Scientist: The target is the flagellar protein FliT from Gallaecimonas, possibly just one domain of it: MTPPLKVQIDALARTLLASAKAREWLALARHDQTTAKLLDSLKPVPAELTAALANLKRAHQEAMALAEAEKQRLSGQINHVRDNQEGLRAYRQMEEIA

The starting design is an 89-residue minibinder: MKKEEIIKEIDKRLEELEKEIEKLEKEYEESKKKAKEIKEKMKEKGDEYSVEDFVEFEVFMDSTVIVDLVVLAENALKQLEELWDKLLE

This is the structural model for those sequences.
């Protein structure tokens, strides 16, 4: 049984944002793929869906902002690991001189 | 596992991670170019559906890459932290 498109769009909006806030990134990716598939099926776009699609857009924008912030945080941690490796390499080089 | 083997494994994982990040960032840039092209075509068509709304949905493809990057980085960091902890024991 398939829910009406408006119901599906509203549910996706809530699920995208909830997944991002909960930091459930694999779930977010899955829901984003579902969203893209549904949007591909909207031709021509019914006027009655305009408000639901605007809401989905807002939820998607907020979810992606949360994902981008997390990517930036993780990038910092990756840089820290790289810096540790460079320090360890320098230390090992000094031991070889001795 | 010997400390030298752990160090080599960390180097290997960092190299692999950096390659995959570069690949995904390249895909992100390509997706942004496609989204721009679609936005321009929709403006010319004059659809009742908001061009900004449609373009925002096309950015989903770009946003999927960002989510993939987060998942990749998160999983890789967990593995790297475990290796680093073994190194410091």
């Amino acid at each position: 049984m398939t829910p009406p498109l408006k119901v599906q769009i509203d549910a996706l909006a809530r699920t995208l944002l909830a997944s991002a806030k909960a930091r459930e990134w694999l779930a977010l990716a899955r829901h984003d793929q579902t969203t893209a598939k549904l949007l591909d099926s909207l031709k021509p776009v019914p006027a009655e869906l305009t408000a639901a699609l605007a809401n989905l857009k807002r939820a998607h924008q907020e979810a992606m902002a949360l994902a981008e912030a997390e990517k930036q945080r993780l990038s910092g941690q990756i840089n820290h690991v790289r810096d540790n490796q460079e320090g360890l390499r320098a230390y090992r080089q000094m031991e070889e001189i001795a | 596992m010997k400390k030298e083997e752990i160090i080599k494994e960390i180097d290997k994982r960092l190299e692999e991670l950096e390659k995959e990040i570069e690949k995904l960032e390249k895909e992100y840039e390509e997706s942004k170019k496609k989204a721009k092209e679609i936005k321009e075509k929709m403006k010319e068509k004059g659809d009742e559906y908001s061009v900004e709304d449609f373009v925002e949905f096309e950015v989903f493809m770009d946003s999927t890459v960002i989510v993939d990057l987060v998942v990749l980085a998160e999983n890789a960091l967990k593995q790297l932290e475990e290796l680093w902890d073994k190194l410091l024991e």

Where does it sit?

Colleague: Along the target's helices. The binder's third helix lies against target residues including W25, L28, M64 and L74, while its first helix forms salt bridges with the target's K71, R82 and R89. All structures and binding effects here are model predictions, and experiments might show otherwise.

Scientist: Binder S63, in the third helix, rests on target M64. What does S63L do?

Colleague: It outperforms the start in silico and becomes the parent sequence. Leucine keeps M64, reaches the target's L28, D32, H60 and A63, and makes a backbone hydrogen bond to D32. It probably fills a partly nonpolar space that serine leaves open.

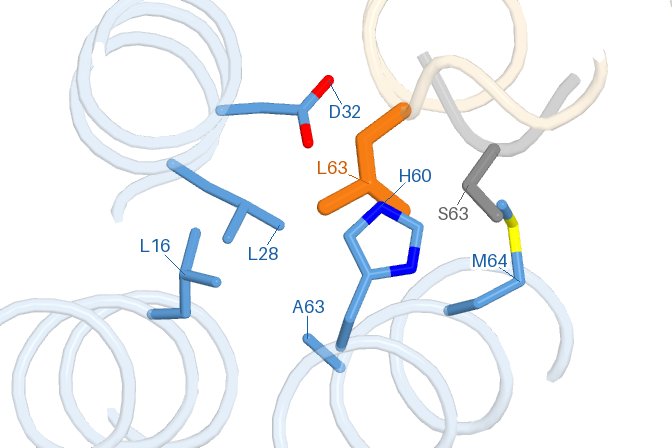
S63L, with the old side chain gray, the new one orange, and target residues including L28, D32, H60 and M64 blue. Each close-up shows one of several predicted models, with close polar atoms joined by dashes; the discussion ignores those that don't recur across predictions.

Scientist: In the first helix, binder I10 lies against target Q85. How about I10M?

Colleague: Computed binding drops sharply. Methionine finds no lasting contact, perhaps because its flexible chain fits less snugly than branched isoleucine.

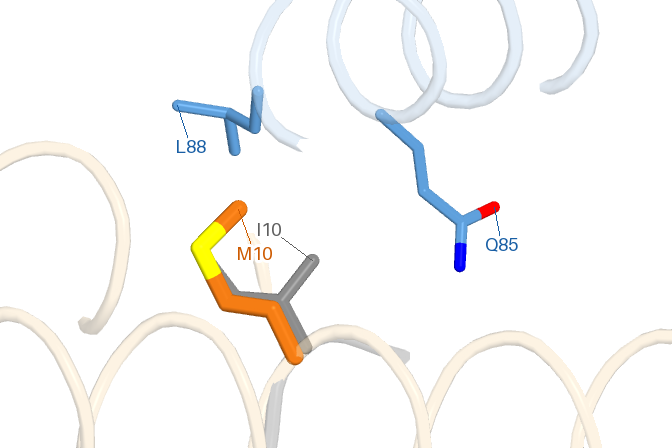
I10M with target Q85 and L88.

Scientist: Take E58D/D62S/L80R/L87Y. Binder E58 touches target L39 and hydrogen-bonds to H60, and both it and D62 sit near the target's acidic D32. Binder L80 and L87 graze target V81 and L88.

Colleague: This mutant badly underperforms in silico. It has no reliable predicted placement, so no single mutation can be blamed.

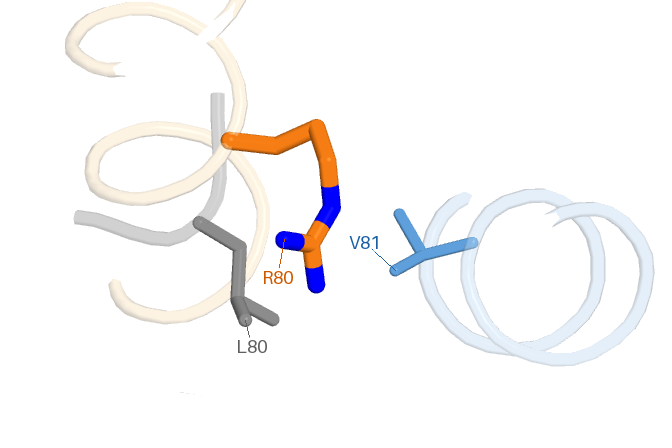
L80R, overlaid on the parent sequence's pose, with target V81.

Scientist: And V51S, where the binder's second helix meets target L53?

Colleague: Computed binding holds about level. Serine has no stable contact and the binder sits differently, so the valine's contact seems dispensable, though the shift complicates the comparison.

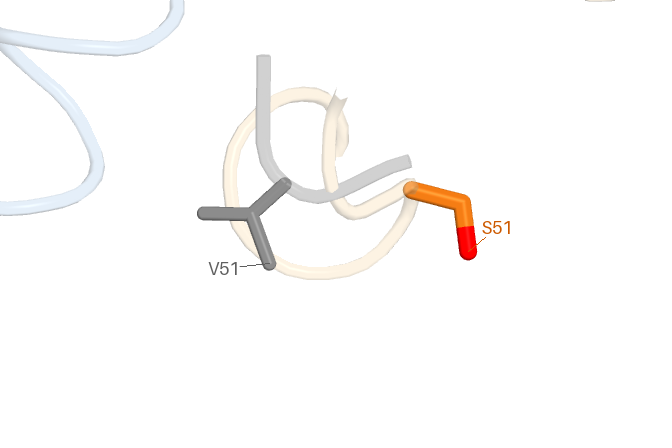
V51S, with the old binder overlaid on the new pose and no target residue close enough to draw.

Scientist: Binder V55 leans on target L39 and K43. What happens with V55M?

Colleague: Little changes in silico. Methionine touches the same residues, so its length apparently adds little. Elsewhere, binder E4 gains a salt bridge to target R92.

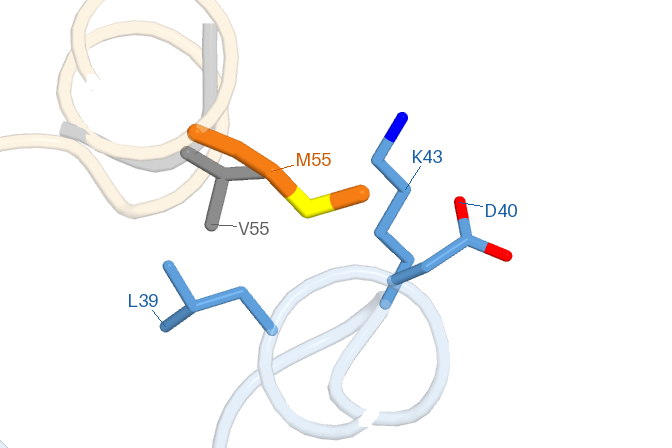
V55M with target L39, D40 and K43.

Scientist: What about I10T, at the binder position facing target Q85?

Colleague: Computed binding goes down. Threonine still touches Q85, though binder E25 loses its packing against target K71. Together with methionine, this suggests the position favors both isoleucine's branching and its nonpolar bulk.

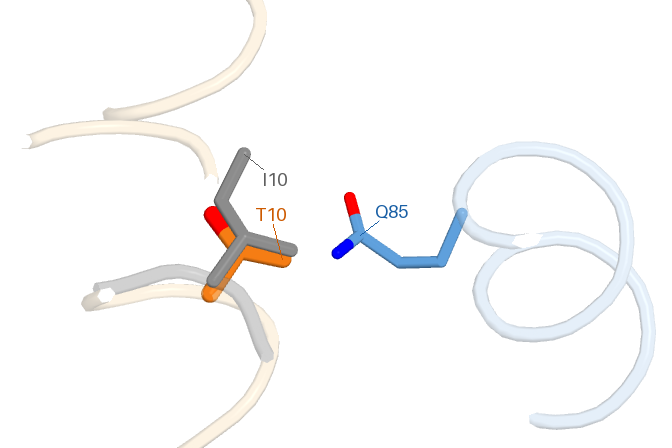
I10T with target Q85.

Scientist: Consider F54R/L63N/L77W/W84Y. Binder F54 contacts target L39, L56 and K57, and L63 fills the space by target L28 and M64. Binder L77 meets target L74, Q77 and I78, and W84 meets target N84 and L88.

Colleague: It underperforms heavily in silico, with no trustworthy pose. Putting polar residues at binder positions 54 and 63 could spoil the packing, but the effects can't be separated.

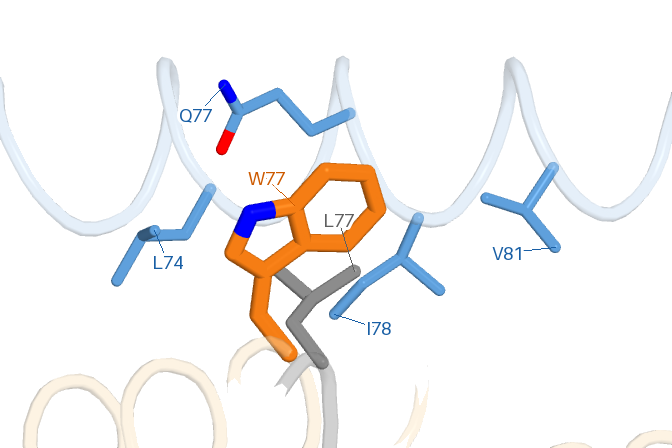
L77W with target L74, Q77, I78 and V81.

Scientist: Binder D11 touches and hydrogen-bonds to target Q85, and forms a salt bridge with R89. How does D11Y fare?

Colleague: Computed binding falls. Tyrosine lies against Q85 and hydrogen-bonds to its backbone, but the salt bridge is gone, as is binder I10's contact with Q85. Binder K3 and I7 newly reach target Y91, which apparently doesn't make up for those losses.

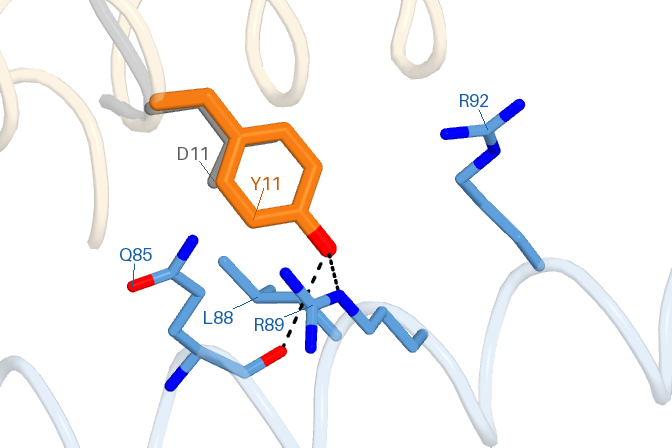
D11Y with target Q85, L88, R89 and R92.

Scientist: Suppose F54L comes alone, replacing the binder ring that meets target L39, L56 and K57.

Colleague: It roughly ties with the parent sequence in silico. Leucine retains only K57, so the ring's wider reach seems inessential here. The salt bridge from binder E4 to target R92 appears again.

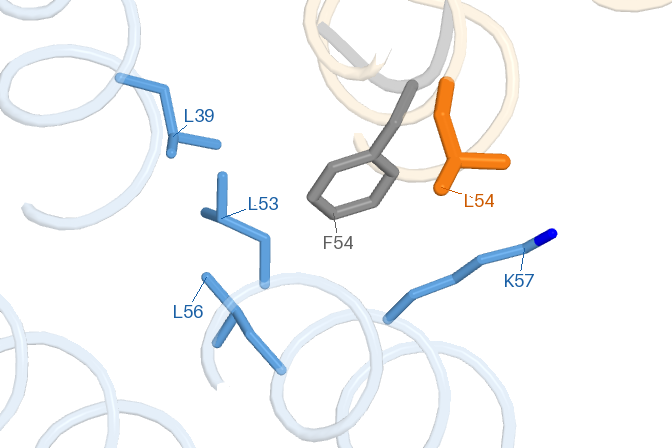
F54L with target L39, L53, L56 and K57.

Scientist: In the third helix, binder L69 sits against target K71. What comes of L69Y?

Colleague: Computed binding goes up a great deal, and this becomes the parent sequence. Tyrosine still touches only K71. Binder E4 pairs with target R92, while binder E25 and Y28 lose packing on target K71 and E68. An aromatic ring can lie well along a lysine, but the contacts don't explain so large a gain.

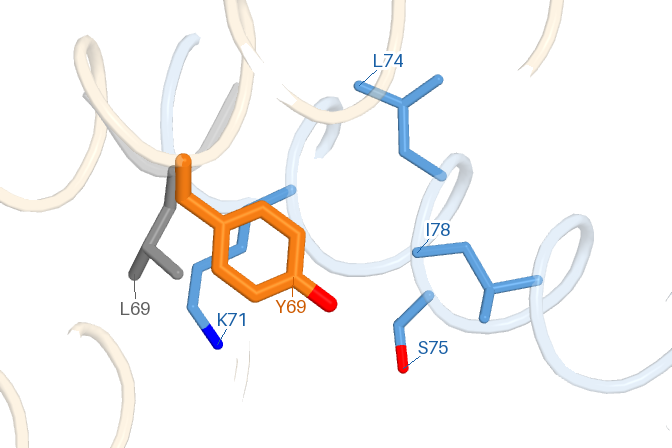
L69Y with target K71, L74, S75 and I78.

Scientist: What about E18D/F60L/E74Q/L77F? Binder E18 pairs with target R82, and F60 now has no regular partner. Binder E74 hydrogen-bonds to target W25, touches L74 and sits near acidic E70. Binder L77 meets target L74, Q77 and I78.

Colleague: The mutant underperforms by a wide margin in silico. D18 keeps the salt bridge and L60 stays out of contact. Q74 removes the like-charge pairing but loses the W25 bond, while F77 adds target V81. The larger ring may fit poorly, though nothing isolates it.

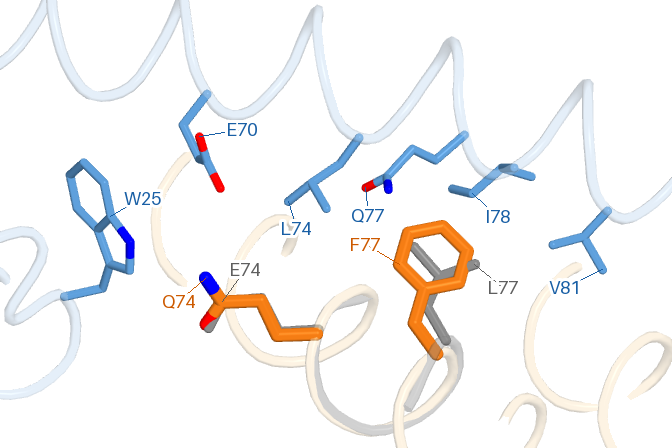
L77F/E74Q with target W25, E70, L74, Q77, I78 and V81.

Scientist: Binder Y49, in a loop, touches target K57 and hydrogen-bonds to Q61. And Y49W?

Colleague: Computed binding is essentially unchanged. Tryptophan keeps K57 and gives up the hydrogen bond for packing on target L53 and A54, plausibly an even trade.

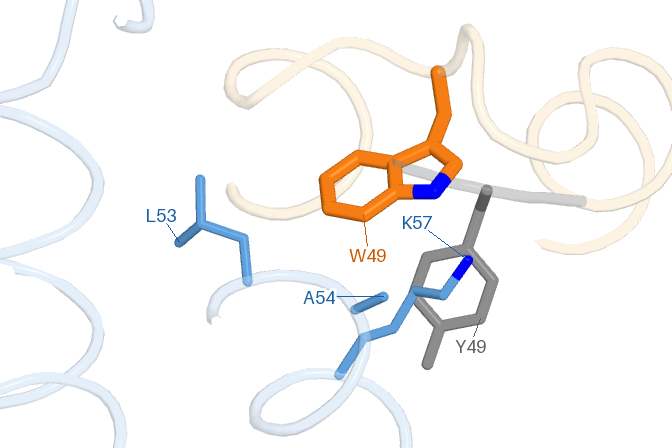
Y49W, with the old binder overlaid on the new pose, beside target L53, A54 and K57.

Scientist: How does D11W do, replacing the binder aspartate that bonds to target Q85 and R89?

Colleague: It underperforms in silico. Tryptophan touches both but makes neither the hydrogen bond nor the salt bridge, and binder L14 loses target R82. As with tyrosine, a ring seems a poor substitute for a negative charge beside arginine.

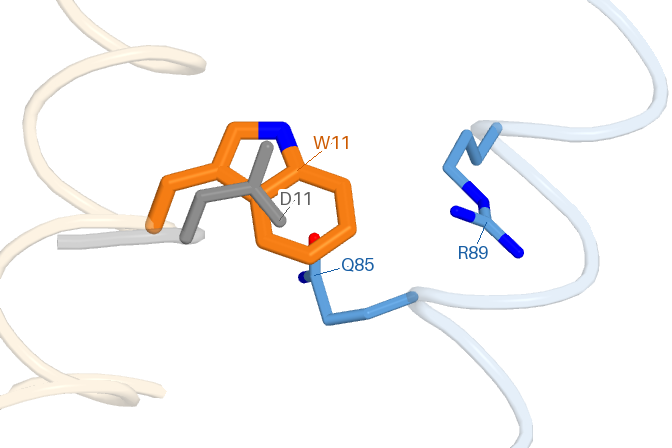
D11W with target Q85 and R89.

Scientist: Take Y49F/F54W/F57Y/E58Y. Binder Y49 contacts target K57 and Q61, and F54 now meets target L39, L56, K57 and H60. Binder F57 has no consistent partner, and E58 only brushes target H60.

Colleague: Computed binding rises, making this the parent sequence. F49 keeps K57 but loses Q61, W54 keeps its partners, and Y57 remains out of contact. Y58 hydrogen-bonds to target D32 and H60 and lies against T35, A36, L39 and H60. Elsewhere, binder I7, Y28 and I66 gain contacts. Tyrosine's ring and hydroxyl seem suited to the mixed surface at position 58, but the credit belongs to the whole set.

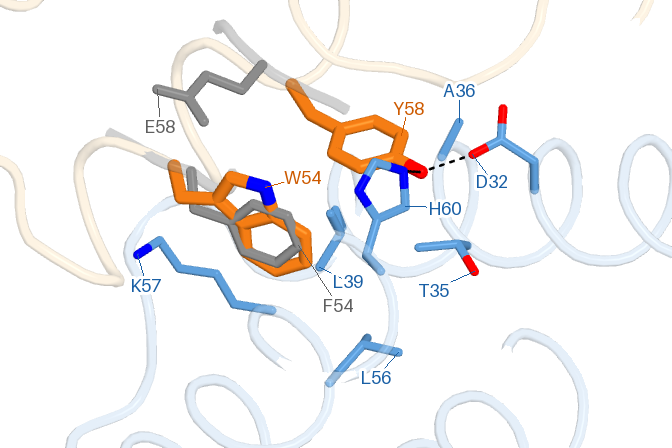
E58Y/F54W with target D32, T35, A36, L39, L56, K57 and H60.

Scientist: Binder V67 nestles against target W25, L28 and A29. What does V67L do?

Colleague: It performs much like the parent sequence in silico. Leucine keeps those partners, although binder Y28 and I66 lose some packing. The patch seems to accept either aliphatic residue.

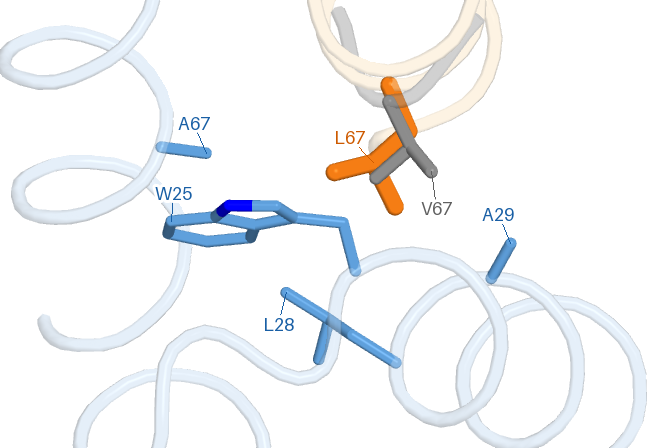
V67L with target W25, L28, A29 and A67.

Scientist: And D11W/Y69W/V70Q/L77W? Binder D11 bonds to target Q85 and R89, and Y69 rests on target K71. Binder V70 meets target W25, E70, K71 and L74, and L77 meets target L74, Q77 and I78.

Colleague: Computed binding goes far down. W69 adds target L74 and S75, and Q70 hydrogen-bonds to the backbone of target A67. But W11 loses the salt bridge, W77 trades L74 and I78 for V81, and binder I7 and I10 lose contacts. D11W is already unfavorable alone, and the others' shares are unclear.

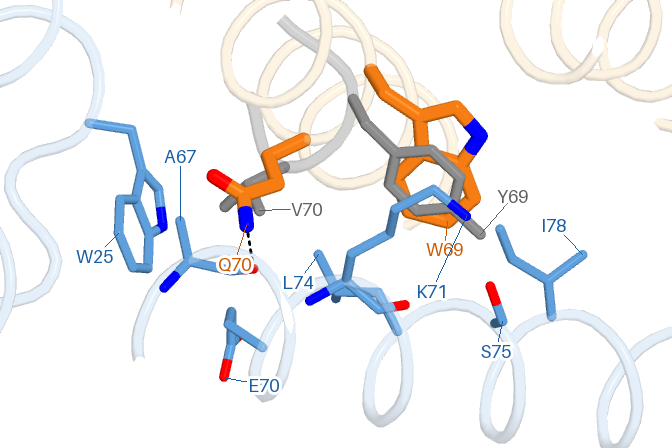
V70Q/Y69W with target W25, A67, E70, K71, L74, S75 and I78.

Scientist: Binder E74 hydrogen-bonds to target W25, touches L74 and lies near E70. What about E74S?

Colleague: Computed binding stays about where it is. Serine only skims E70 and L74, and binder Y28 loses target K71. Relief from charge repulsion may offset the lost hydrogen bond.

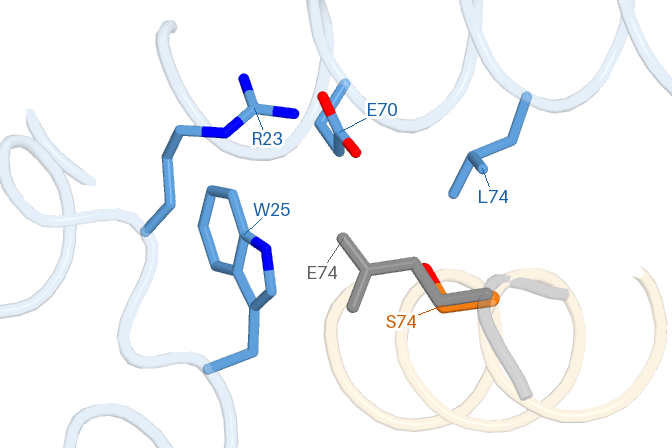
E74S with target R23, W25, E70 and L74.

Scientist: How does L77W fare alone, where the binder leucine meets target L74, Q77 and I78?

Colleague: It underperforms severely in silico. Tryptophan keeps Q77 and reaches V81 but leaves L74 and I78, and binder I21 also loses I78. The ring is probably too bulky for this spot, which fits the poor showing of every mutant with an aromatic residue here.

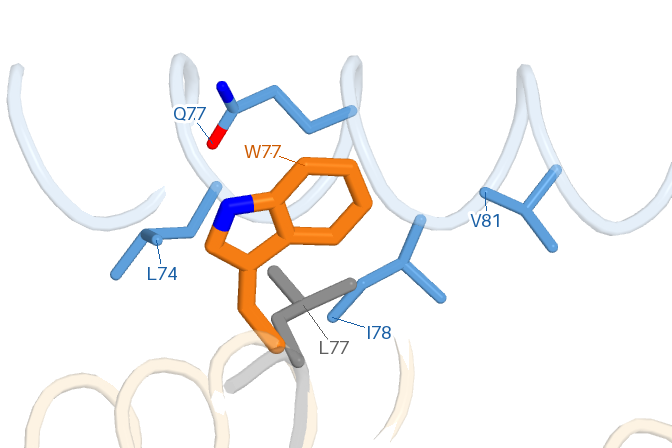
L77W with target L74, Q77, I78 and V81.

Scientist: Binder E4 forms a salt bridge with target R92. What does E4A do?

Colleague: Computed binding hardly moves. Alanine makes no lasting contact, so this bridge at the edge of the interface seems to contribute little.

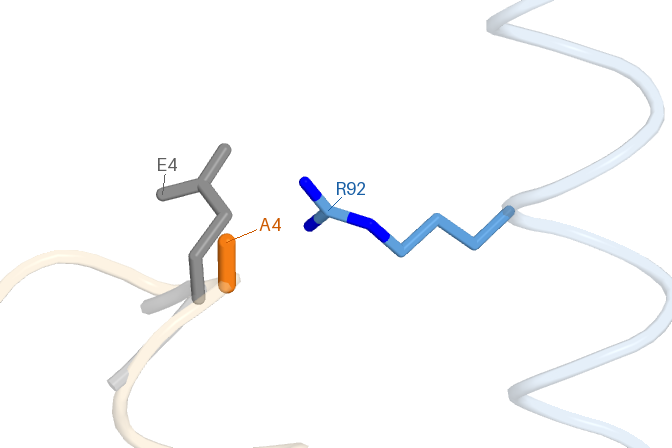
E4A with target R92.

Scientist: Which design is best overall?

Colleague: The one carrying Y49F/F54W/F57Y/E58Y/S63L/L69Y. It far outperforms the start in silico, and its interface is predicted with confidence. Its sequence is: MKKEEIIKEIDKRLEELEKEIEKLEKEYEESKKKAKEIKEKMKEKGDEFSVEDWVEYYVFMDLTVIVDYVVLAENALKQLEELWDKLLE

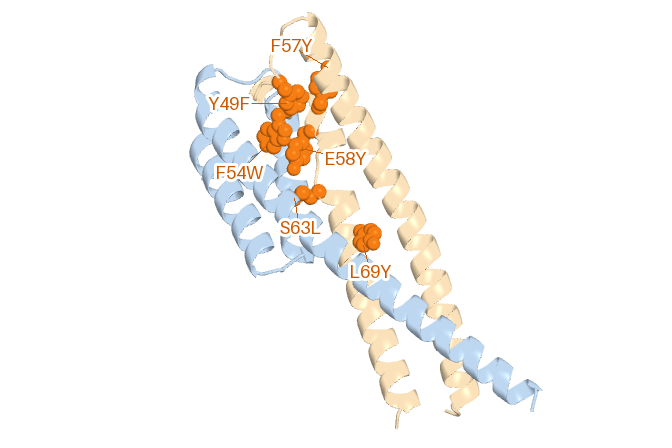
The final complex, with the target pale blue, the binder pale orange and side chains that differ from the start as orange spheres.

Scientist: So what does this target want from a binder?

Colleague: The predictions favor a well-fitted third helix, with leucine at binder position 63 against target L28 and M64, tyrosine at 69 along target K71, and leucine at 77 against target L74 and I78. In the first helix, they favor isoleucine at 10 beside target Q85 and aspartate at 11 paired with target R89. They also favor the aromatic set F49, W54, Y57 and Y58 as a group, with Y58 reaching target D32 and H60.

Binder positions 4, 49, 51, 54, 55, 67 and 74 each tolerate the single mutation tried, so a visible contact isn't necessarily an important one. The predictions argue against methionine or threonine at 10, aromatic rings in place of the charge at 11, and bulky rings at 77, especially tryptophan.